The target was a MerR family DNA-binding protein from Bacillaceae.

Target sequence: MQRCLKETGMPLSKIKEYTELYAVGNTTFLQREEMLMQHKLEVQKKIEESVKHLEEINYKIAMYELQKEEVKKNPNYNCKCHGLEIKNVN

Starting minibinder sequence: MSLIEYLERELRELERRIERAKEAKQEVLEALQHPDTPSRRRYELYLRINKAFYKIVELYMQKSGVRRALILYKRREEEGEEEEGGRRRRRRR

Structure prediction before any mutation:
């Protein structure tokens, strides 16, 4: 229980609070559920940020994949990966 | 409208939809913070946040696809200019 909650990024103080409520028994069931719902919001926020960053990385990877074809054709190709600047002109 | 212009418009629309979905989610989060919110209402608000979360994830993945398409078509436009100046020496394979 504590190990699983820690792996989800729940703060140790919240894990302690949750564990203490759990030990009280069924009278704290709704309180424990609310704590997990609140933590779910924090995990979702982190996922949302990561998905935004994943989109940024996917874009950069796409740039490299297209530039690989130019490197194969022209060994002296000078790659400018910071933007969508593809100058494989010869 | 060119295909590139169409895709650029689609990209701007996706960015607007992402921001609107984030704003809608924020409004629900603020409603959850009201001390008078009944437990039944809180459950409904959590469901709405969950839907908004998945919508935002979906929109970012759609944005990834549109931006990839833009790279491909801009590359093809540049290749068309190069082939106009020189022909491929080989026929299809």
């Amino acid at each position: 229980m504590q190990r699983c909650l820690k792996e989800t990024g729940m703060p140790l103080s919240k894990i302690k609070e949750y564990t203490e409520l759990y030990a009280v028994g069924n009278t704290t069931f709704l309180q424990r559920e609310e704590m997990l719902m609140q933590h779910k919001l924090e995990v979702q926020k982190k996922i949302e940020e990561s998905v935004k960053h994943l989109e940024e990385i996917n874009y950069k990877i796409a740039m490299y994949e297209l530039q690989k074809e130019e490197v194969k054709k022209n060994p002296n190709y000078n790659c400018k990966c910071h933007g969508l600047e593809i100058k494989n002109v010869n | 409208m060119s295909l590139i212009e169409y895709l650029e418009r689609e990209l701007r629309e996706l960015e607007r939809r992402i921001e609107r979905a984030k704003e809608a989610k924020q409004e629900v989060l603020e409603a959850l913070q009201h001390p008078d919110t009944p437990s039944r209402r809180r459950y409904e608000l959590y469901l709405r946040i969950n839907k908004a979360f998945y919508k935002i994830v979906e929109l970012y993945m759609q944005k990834s696809g549109v931006r990839r398409a833009l790279i491909l078509y801009k590359r093809r436009e540049e290749e068309g200019e190069e082939e106009e100046g020189g022909r491929r020496r080989r026929r299809r394979r």

Every structure and binding effect described here was computed, not measured.

## Mutant 1: Y46F, I56F, R75E

For this variant, predicted affinity fell sharply relative to the starting design, the initial template. No reliable complex emerged, so only the old contacts offered clues. Y46F removed the hydroxyl that had hydrogen-bonded to target E34 and Q38, I56F added bulk against target E48, and R75E put an acid beside target L66. Any of these could have hurt.

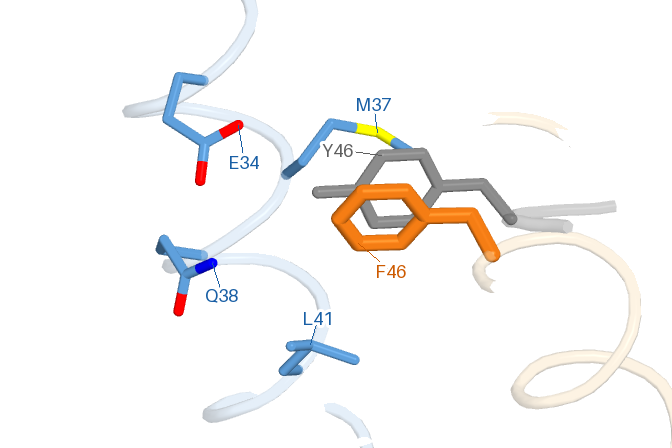
Y46F near target E34, M37, Q38 and L41, with the old side chain gray, the new one orange and target residues blue. These views use one predicted model apiece and draw its polar contacts as dashes; the discussion ignores those that don't recur across predictions.

## Mutant 2: K25W

I'd call K25W a heavy loser for predicted binding. The lysine, on the binder's first helix, had formed a salt bridge with target E48, and with tryptophan there the binder found no convincing placement. A bulky, neutral ring presumably could not replace that charge pair.

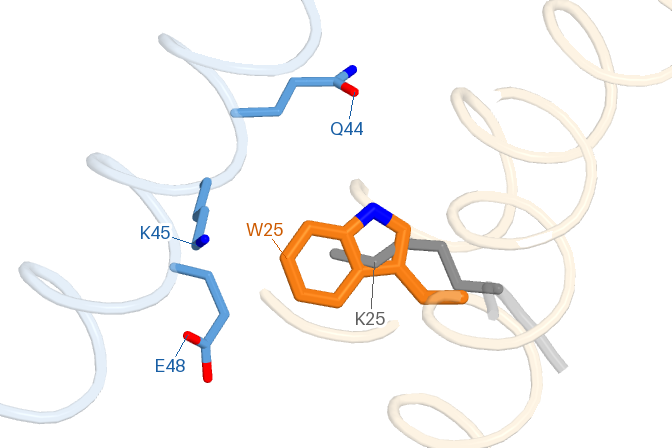
K25W beside target Q44, K45 and E48.

## Mutant 3: I49F, K63Q, R67L

Given these substitutions on its second helix, the binder was expected to bind far worse. I49 had rested against target L41, K63 against target E55, and R67 against target Y59 while pairing with E55. The new arrangement was uncertain, but I suspected the removal of positive charge near that glutamate.

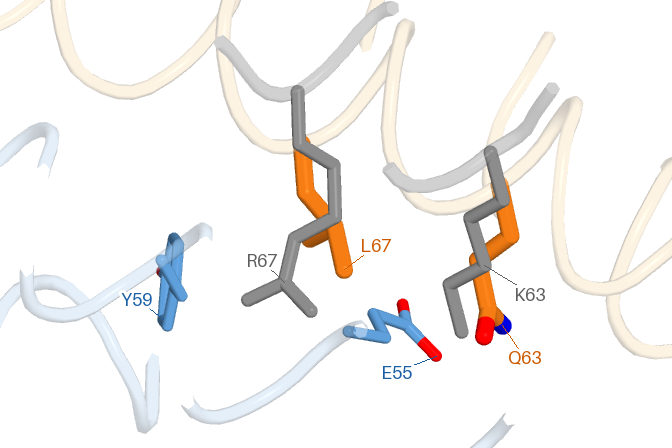
R67L and K63Q with target E55 and Y59.

## Mutant 4: S39R

With S39R, predicted affinity rose above the template's. The serine, early in the second helix, had made no lasting contact, whereas arginine reached target L30. Its length apparently extended the interface, and its charge may have suited nearby target E33 and E34. This mutant became the template.

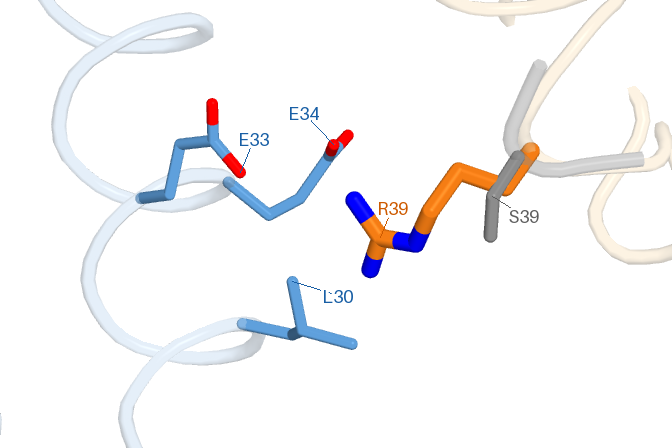
S39R near target L30, E33 and E34.

## Mutant 5: K25Y, L32W, Y46N

I counted this combination a large predicted loss. It gave up the binder's K25 salt bridge and the Y46 ring lying across target E34, M37 and L41, and enlarged L32, which had only grazed target L41. Without a dependable complex, I could not apportion blame.

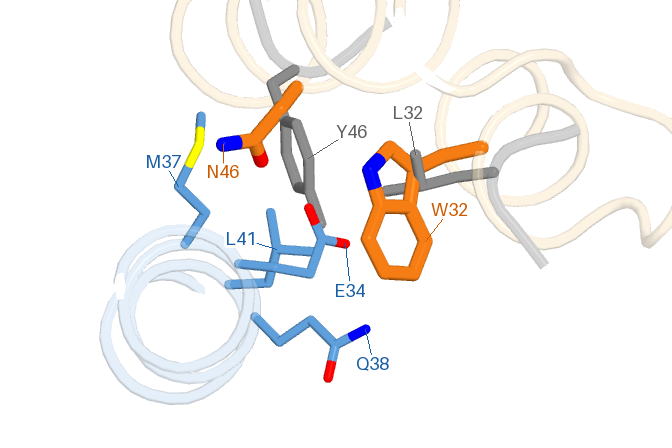
Y46N and L32W laid onto the earlier design's pose, beside target E34, M37, Q38 and L41.

## Mutant 6: K22L, R67N, R68Q

Carrying these changes, the binder was predicted to hold the target much more weakly. Binder position 22 stayed marginal. N67 kept contact with target Y59 but exchanged the salt bridge to target E55 for a hydrogen bond, and Q68 lost the template's salt bridge to target E65. This acidic stretch seemed to prefer charged partners.

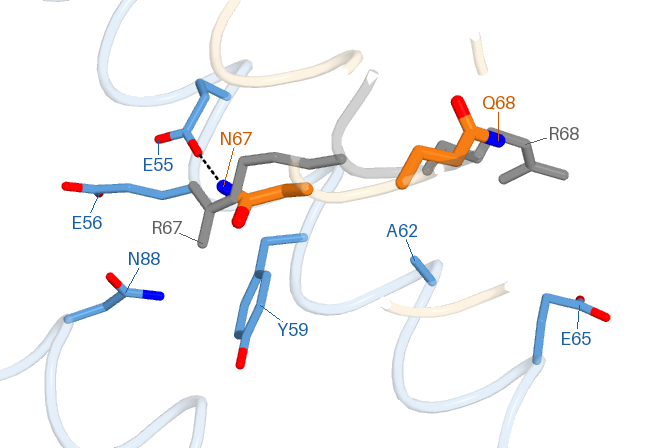
R67N and R68Q among target E55, E56, Y59, A62 and E65.

## Mutant 7: R42F, Y60F, K63R

Computed affinity dropped far below the template's. Binder R63 gained a salt bridge to target E55, and F60 stayed on target V51 while leaving K52. However, F42 lost the pairing with target E34, and binder Y43 and Y46 lost their hydrogen bonds to target E33 and E34. Those losses plausibly outweighed the gains.

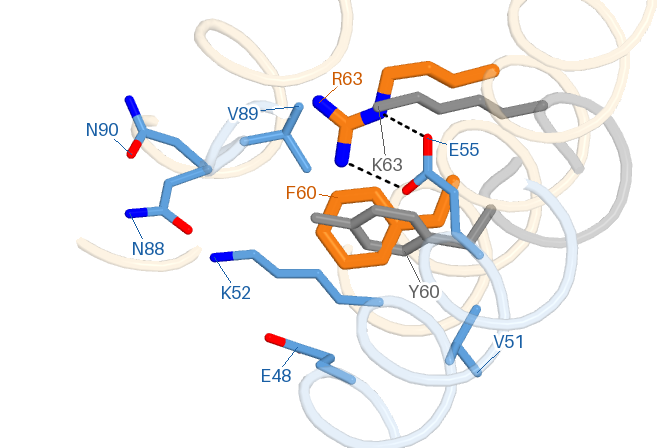
Y60F and K63R with target E48, V51, K52, E55, V89 and N90.

## Mutant 8: R42Y, Y46F, R75D

This set was a decided loser for modelled binding and gave no trustworthy complex. R42Y and Y46F removed the charge and hydroxyl that had engaged target E34. R75D replaced a long side chain resting on target L66 with a short acid, which target E70 may have repelled.

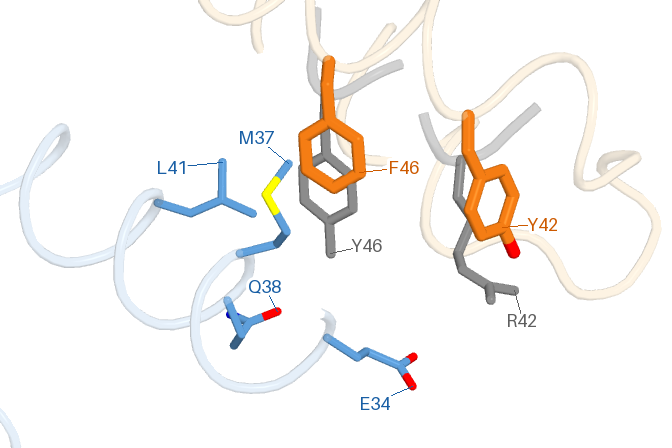
Y46F and R42Y near target E34, M37, Q38 and L41.

## Mutant 9: K25T, S64H, R67H

With these substitutions, the binder was expected to bind much less well, and its position became uncertain. Threonine and a mostly neutral histidine were probably poor replacements for the cations facing target E48 and E55. S64H also put a ring where serine had hydrogen-bonded to target N58.

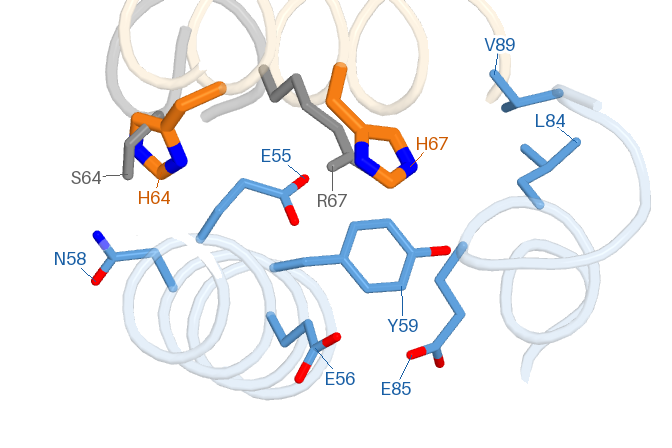
R67H and S64H near target E55, E56, N58 and Y59.

## Mutant 10: Y46D, M61S, I71S

Predicted affinity fell steeply for this variant. Binder D46 paired with target K40, but the binder shifted and its I49 left target L41. M61 had been peripheral, whereas I71 had nestled among target Y59, A62, M63 and L66. Serine hardly reached that hydrophobic patch, a likely part of the cost.

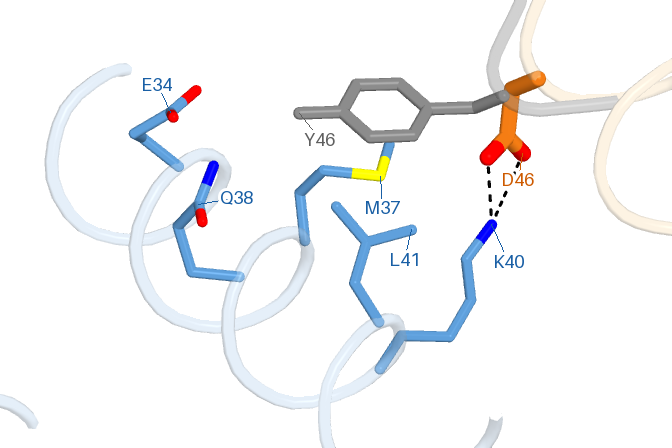
Y46D with target E34, M37, Q38, K40 and L41.

## Mutant 11: V57Y, S64N, I71R

I'd rate these a severe loss for predicted binding. No credible binding mode remained. I71R brought a charge to the same hydrophobic patch, though crowding of target V51 by the new tyrosine, or a disturbed hydrogen bond to target N58, could also have contributed.

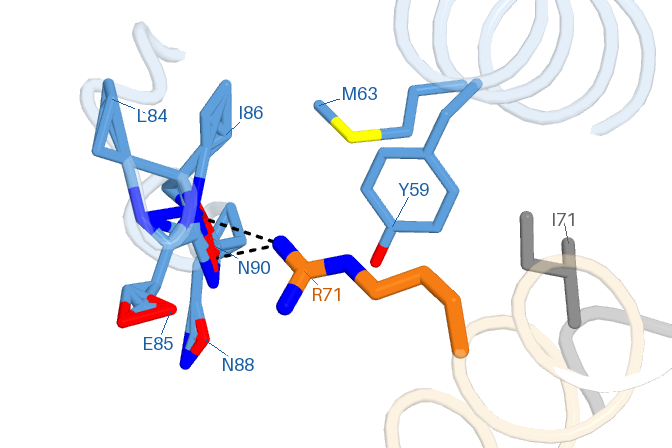
I71R with target residues including Y59 and M63.

## Mutant 12: K25Y

Given K25Y alone, the binder was predicted to bind far worse. As with tryptophan, an aromatic ring in place of the lysine that paired with target E48 left no well-defined complex. This substitution might by itself have accounted for mutant 5.

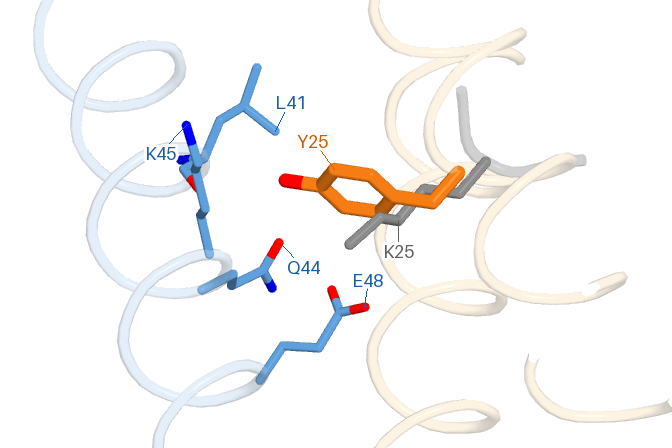
K25Y laid onto the earlier design's pose, near target L41, Q44, K45 and E48.

## Mutant 13: Y46N

For Y46N, modelled affinity fell relative to the template. Asparagine kept contact with target M37 and hydrogen-bonded to target K40, but no longer reached target E34 or L41. The new bond apparently did not repay the loss of tyrosine's broad contact surface.

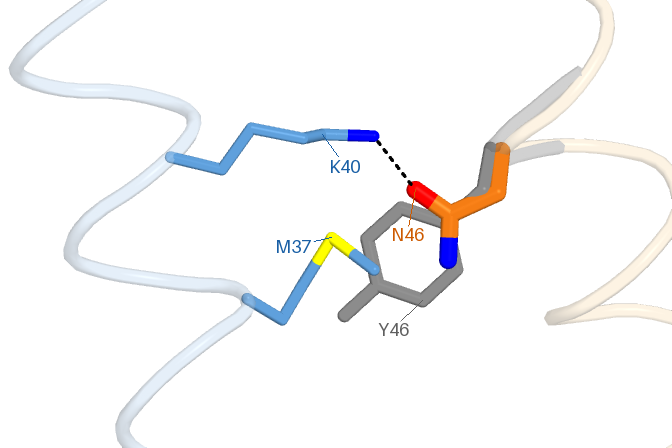
Y46N with target M37 and K40, the old binder laid onto the new pose.

## Mutant 14: L29I, K63R, G65V

I'd call this trio a winner for predicted binding. R63 added a salt bridge to target E55, which lysine had merely leaned against. Neither I29 nor V65 touched the target consistently, though contacts rearranged elsewhere, with binder L72 meeting target L66 and binder V57 leaving target V51. The salt bridge was the simplest explanation, but it was never isolated and had not rescued mutant 7. All three substitutions joined S39R in the template.

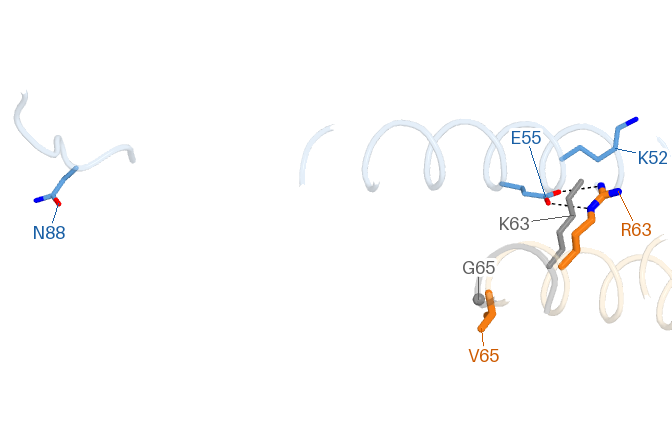
K63R and G65V with target K52, E55 and N88.

## Mutant 15: K25H, R42K, R75N

Altered this way, the binder was expected to bind far more weakly, and it could not be placed reliably. R42K preserved the charge facing target E34, while R75N shortened the side chain lying against target L66 and E70. Given the earlier single substitutions at position 25, my chief suspect was the loss of lysine opposite target E48.

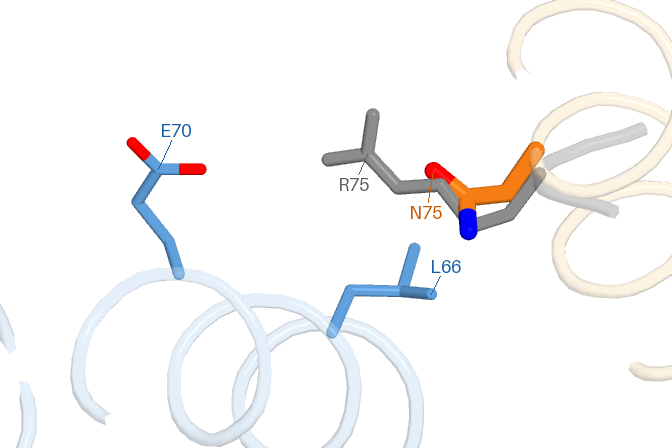
R75N beside target L66 and E70.

## Mutant 16: N50S, S64Q, I71L

Predicted affinity stayed about level, and the template was kept. Binder S50 held the hydrogen bond to target Q44 but lost that to K40, while binder Q64 gained one to target N58. L71 covered the hydrophobic patch much as isoleucine had. Small gains and losses may have cancelled.

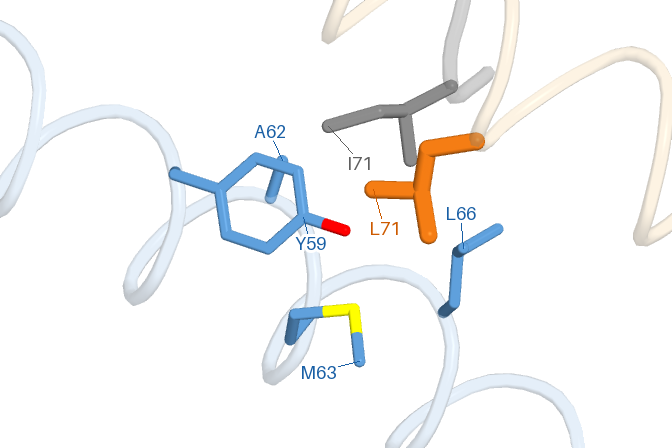
I71L against target Y59, A62, M63 and L66.

## Mutant 17: L32W

I judged L32W a loser for computed binding. Tryptophan lay against target M37, Q38 and L41, far more contact than leucine had made. But the binder moved, and its Y43 and Y46 lost their hydrogen bonds to target E33 and E34, with Y46 turning to target K40. The large rings at 32 and 46 may have competed for the same surface.

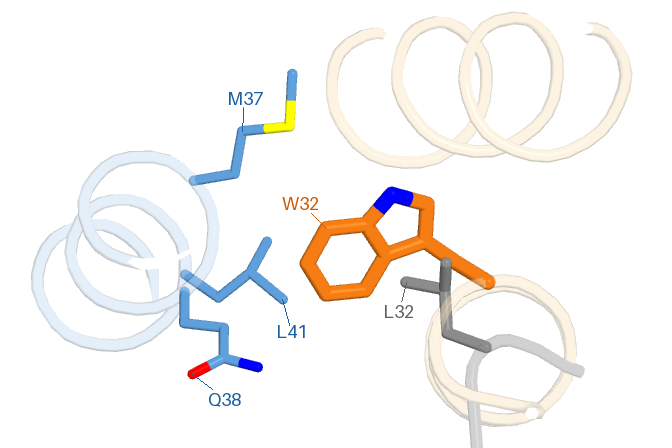
L32W against target M37, Q38 and L41.

## Mutant 18: L32W, Y46N, R68Q

Given these substitutions together, the binder was predicted to bind better, and all three were kept. W32 now lay over target E33, E34 and M37, N46 touched target M37 and hydrogen-bonded to K40, and position 68 moved from target A62 to N58. In the shifted complex, binder R39 left target L30 to pair with E33, binder R42 switched from target E34 to E33, and binder K25 gained a hydrogen bond to target Q44.

L32W and Y46N had each lost alone, the latter on an earlier template. I inferred that the smaller residue at 46 made room for tryptophan, although a contribution from R68Q could not be excluded.

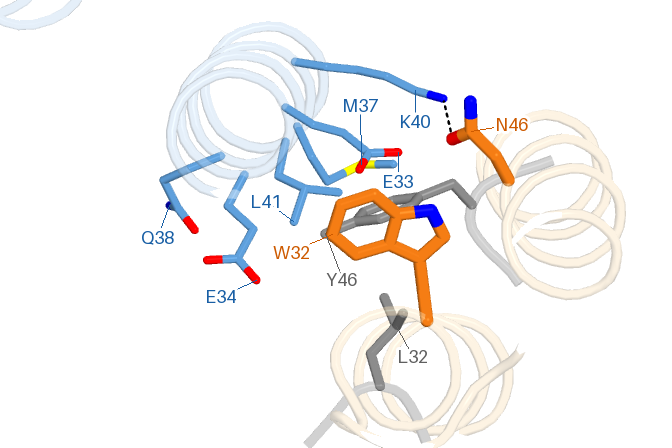
Y46N and L32W with target E33, E34, M37, Q38, K40 and L41.

## What this target wanted

Mutant 18 was the best design, carrying L29I, L32W, S39R, Y46N, K63R, G65V and R68Q. Its interface was modelled with confidence, and its predicted binding far exceeded that of the starting design.

Final sequence: MSLIEYLERELRELERRIERAKEAKQEVIEAWQHPDTPRRRRYELNLRINKAFYKIVELYMQRSVVRQALILYKRREEEGEEEEGGRRRRRRR

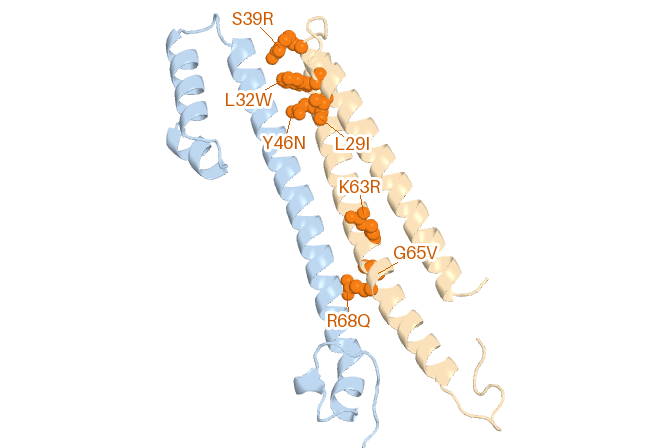
The whole final complex, with the target pale blue, the binder pale orange and side chains that differ from the start as orange spheres.

The predictions favored long, positive binder side chains opposite the target's glutamates. The firmest case was K25 against target E48, since every mutant replacing it did far worse. Binder R39 and R42 faced target E33, R63 and R67 faced target E55, and R75 faced target E70, though among these arginines only R39 was tested alone.

Between the charges, the favored designs kept aromatic F53 and Y60 along the target helix from Q44 to K52, a small hydrogen-bonding residue at 50 for target Q44, and a branched hydrophobe at 71 for target Y59, M63 and L66. Near target M37, they seemed to prefer a single large ring, either Y46 with L32 or, in the best design, W32 with N46.

The predictions argued against aromatic residues at binder position 25, and against making either L32W or Y46N alone. Less directly, because the substitutions came in groups, they also disfavored removing the positive charge at 42, 67 or 75, or putting a polar or charged side chain at 71.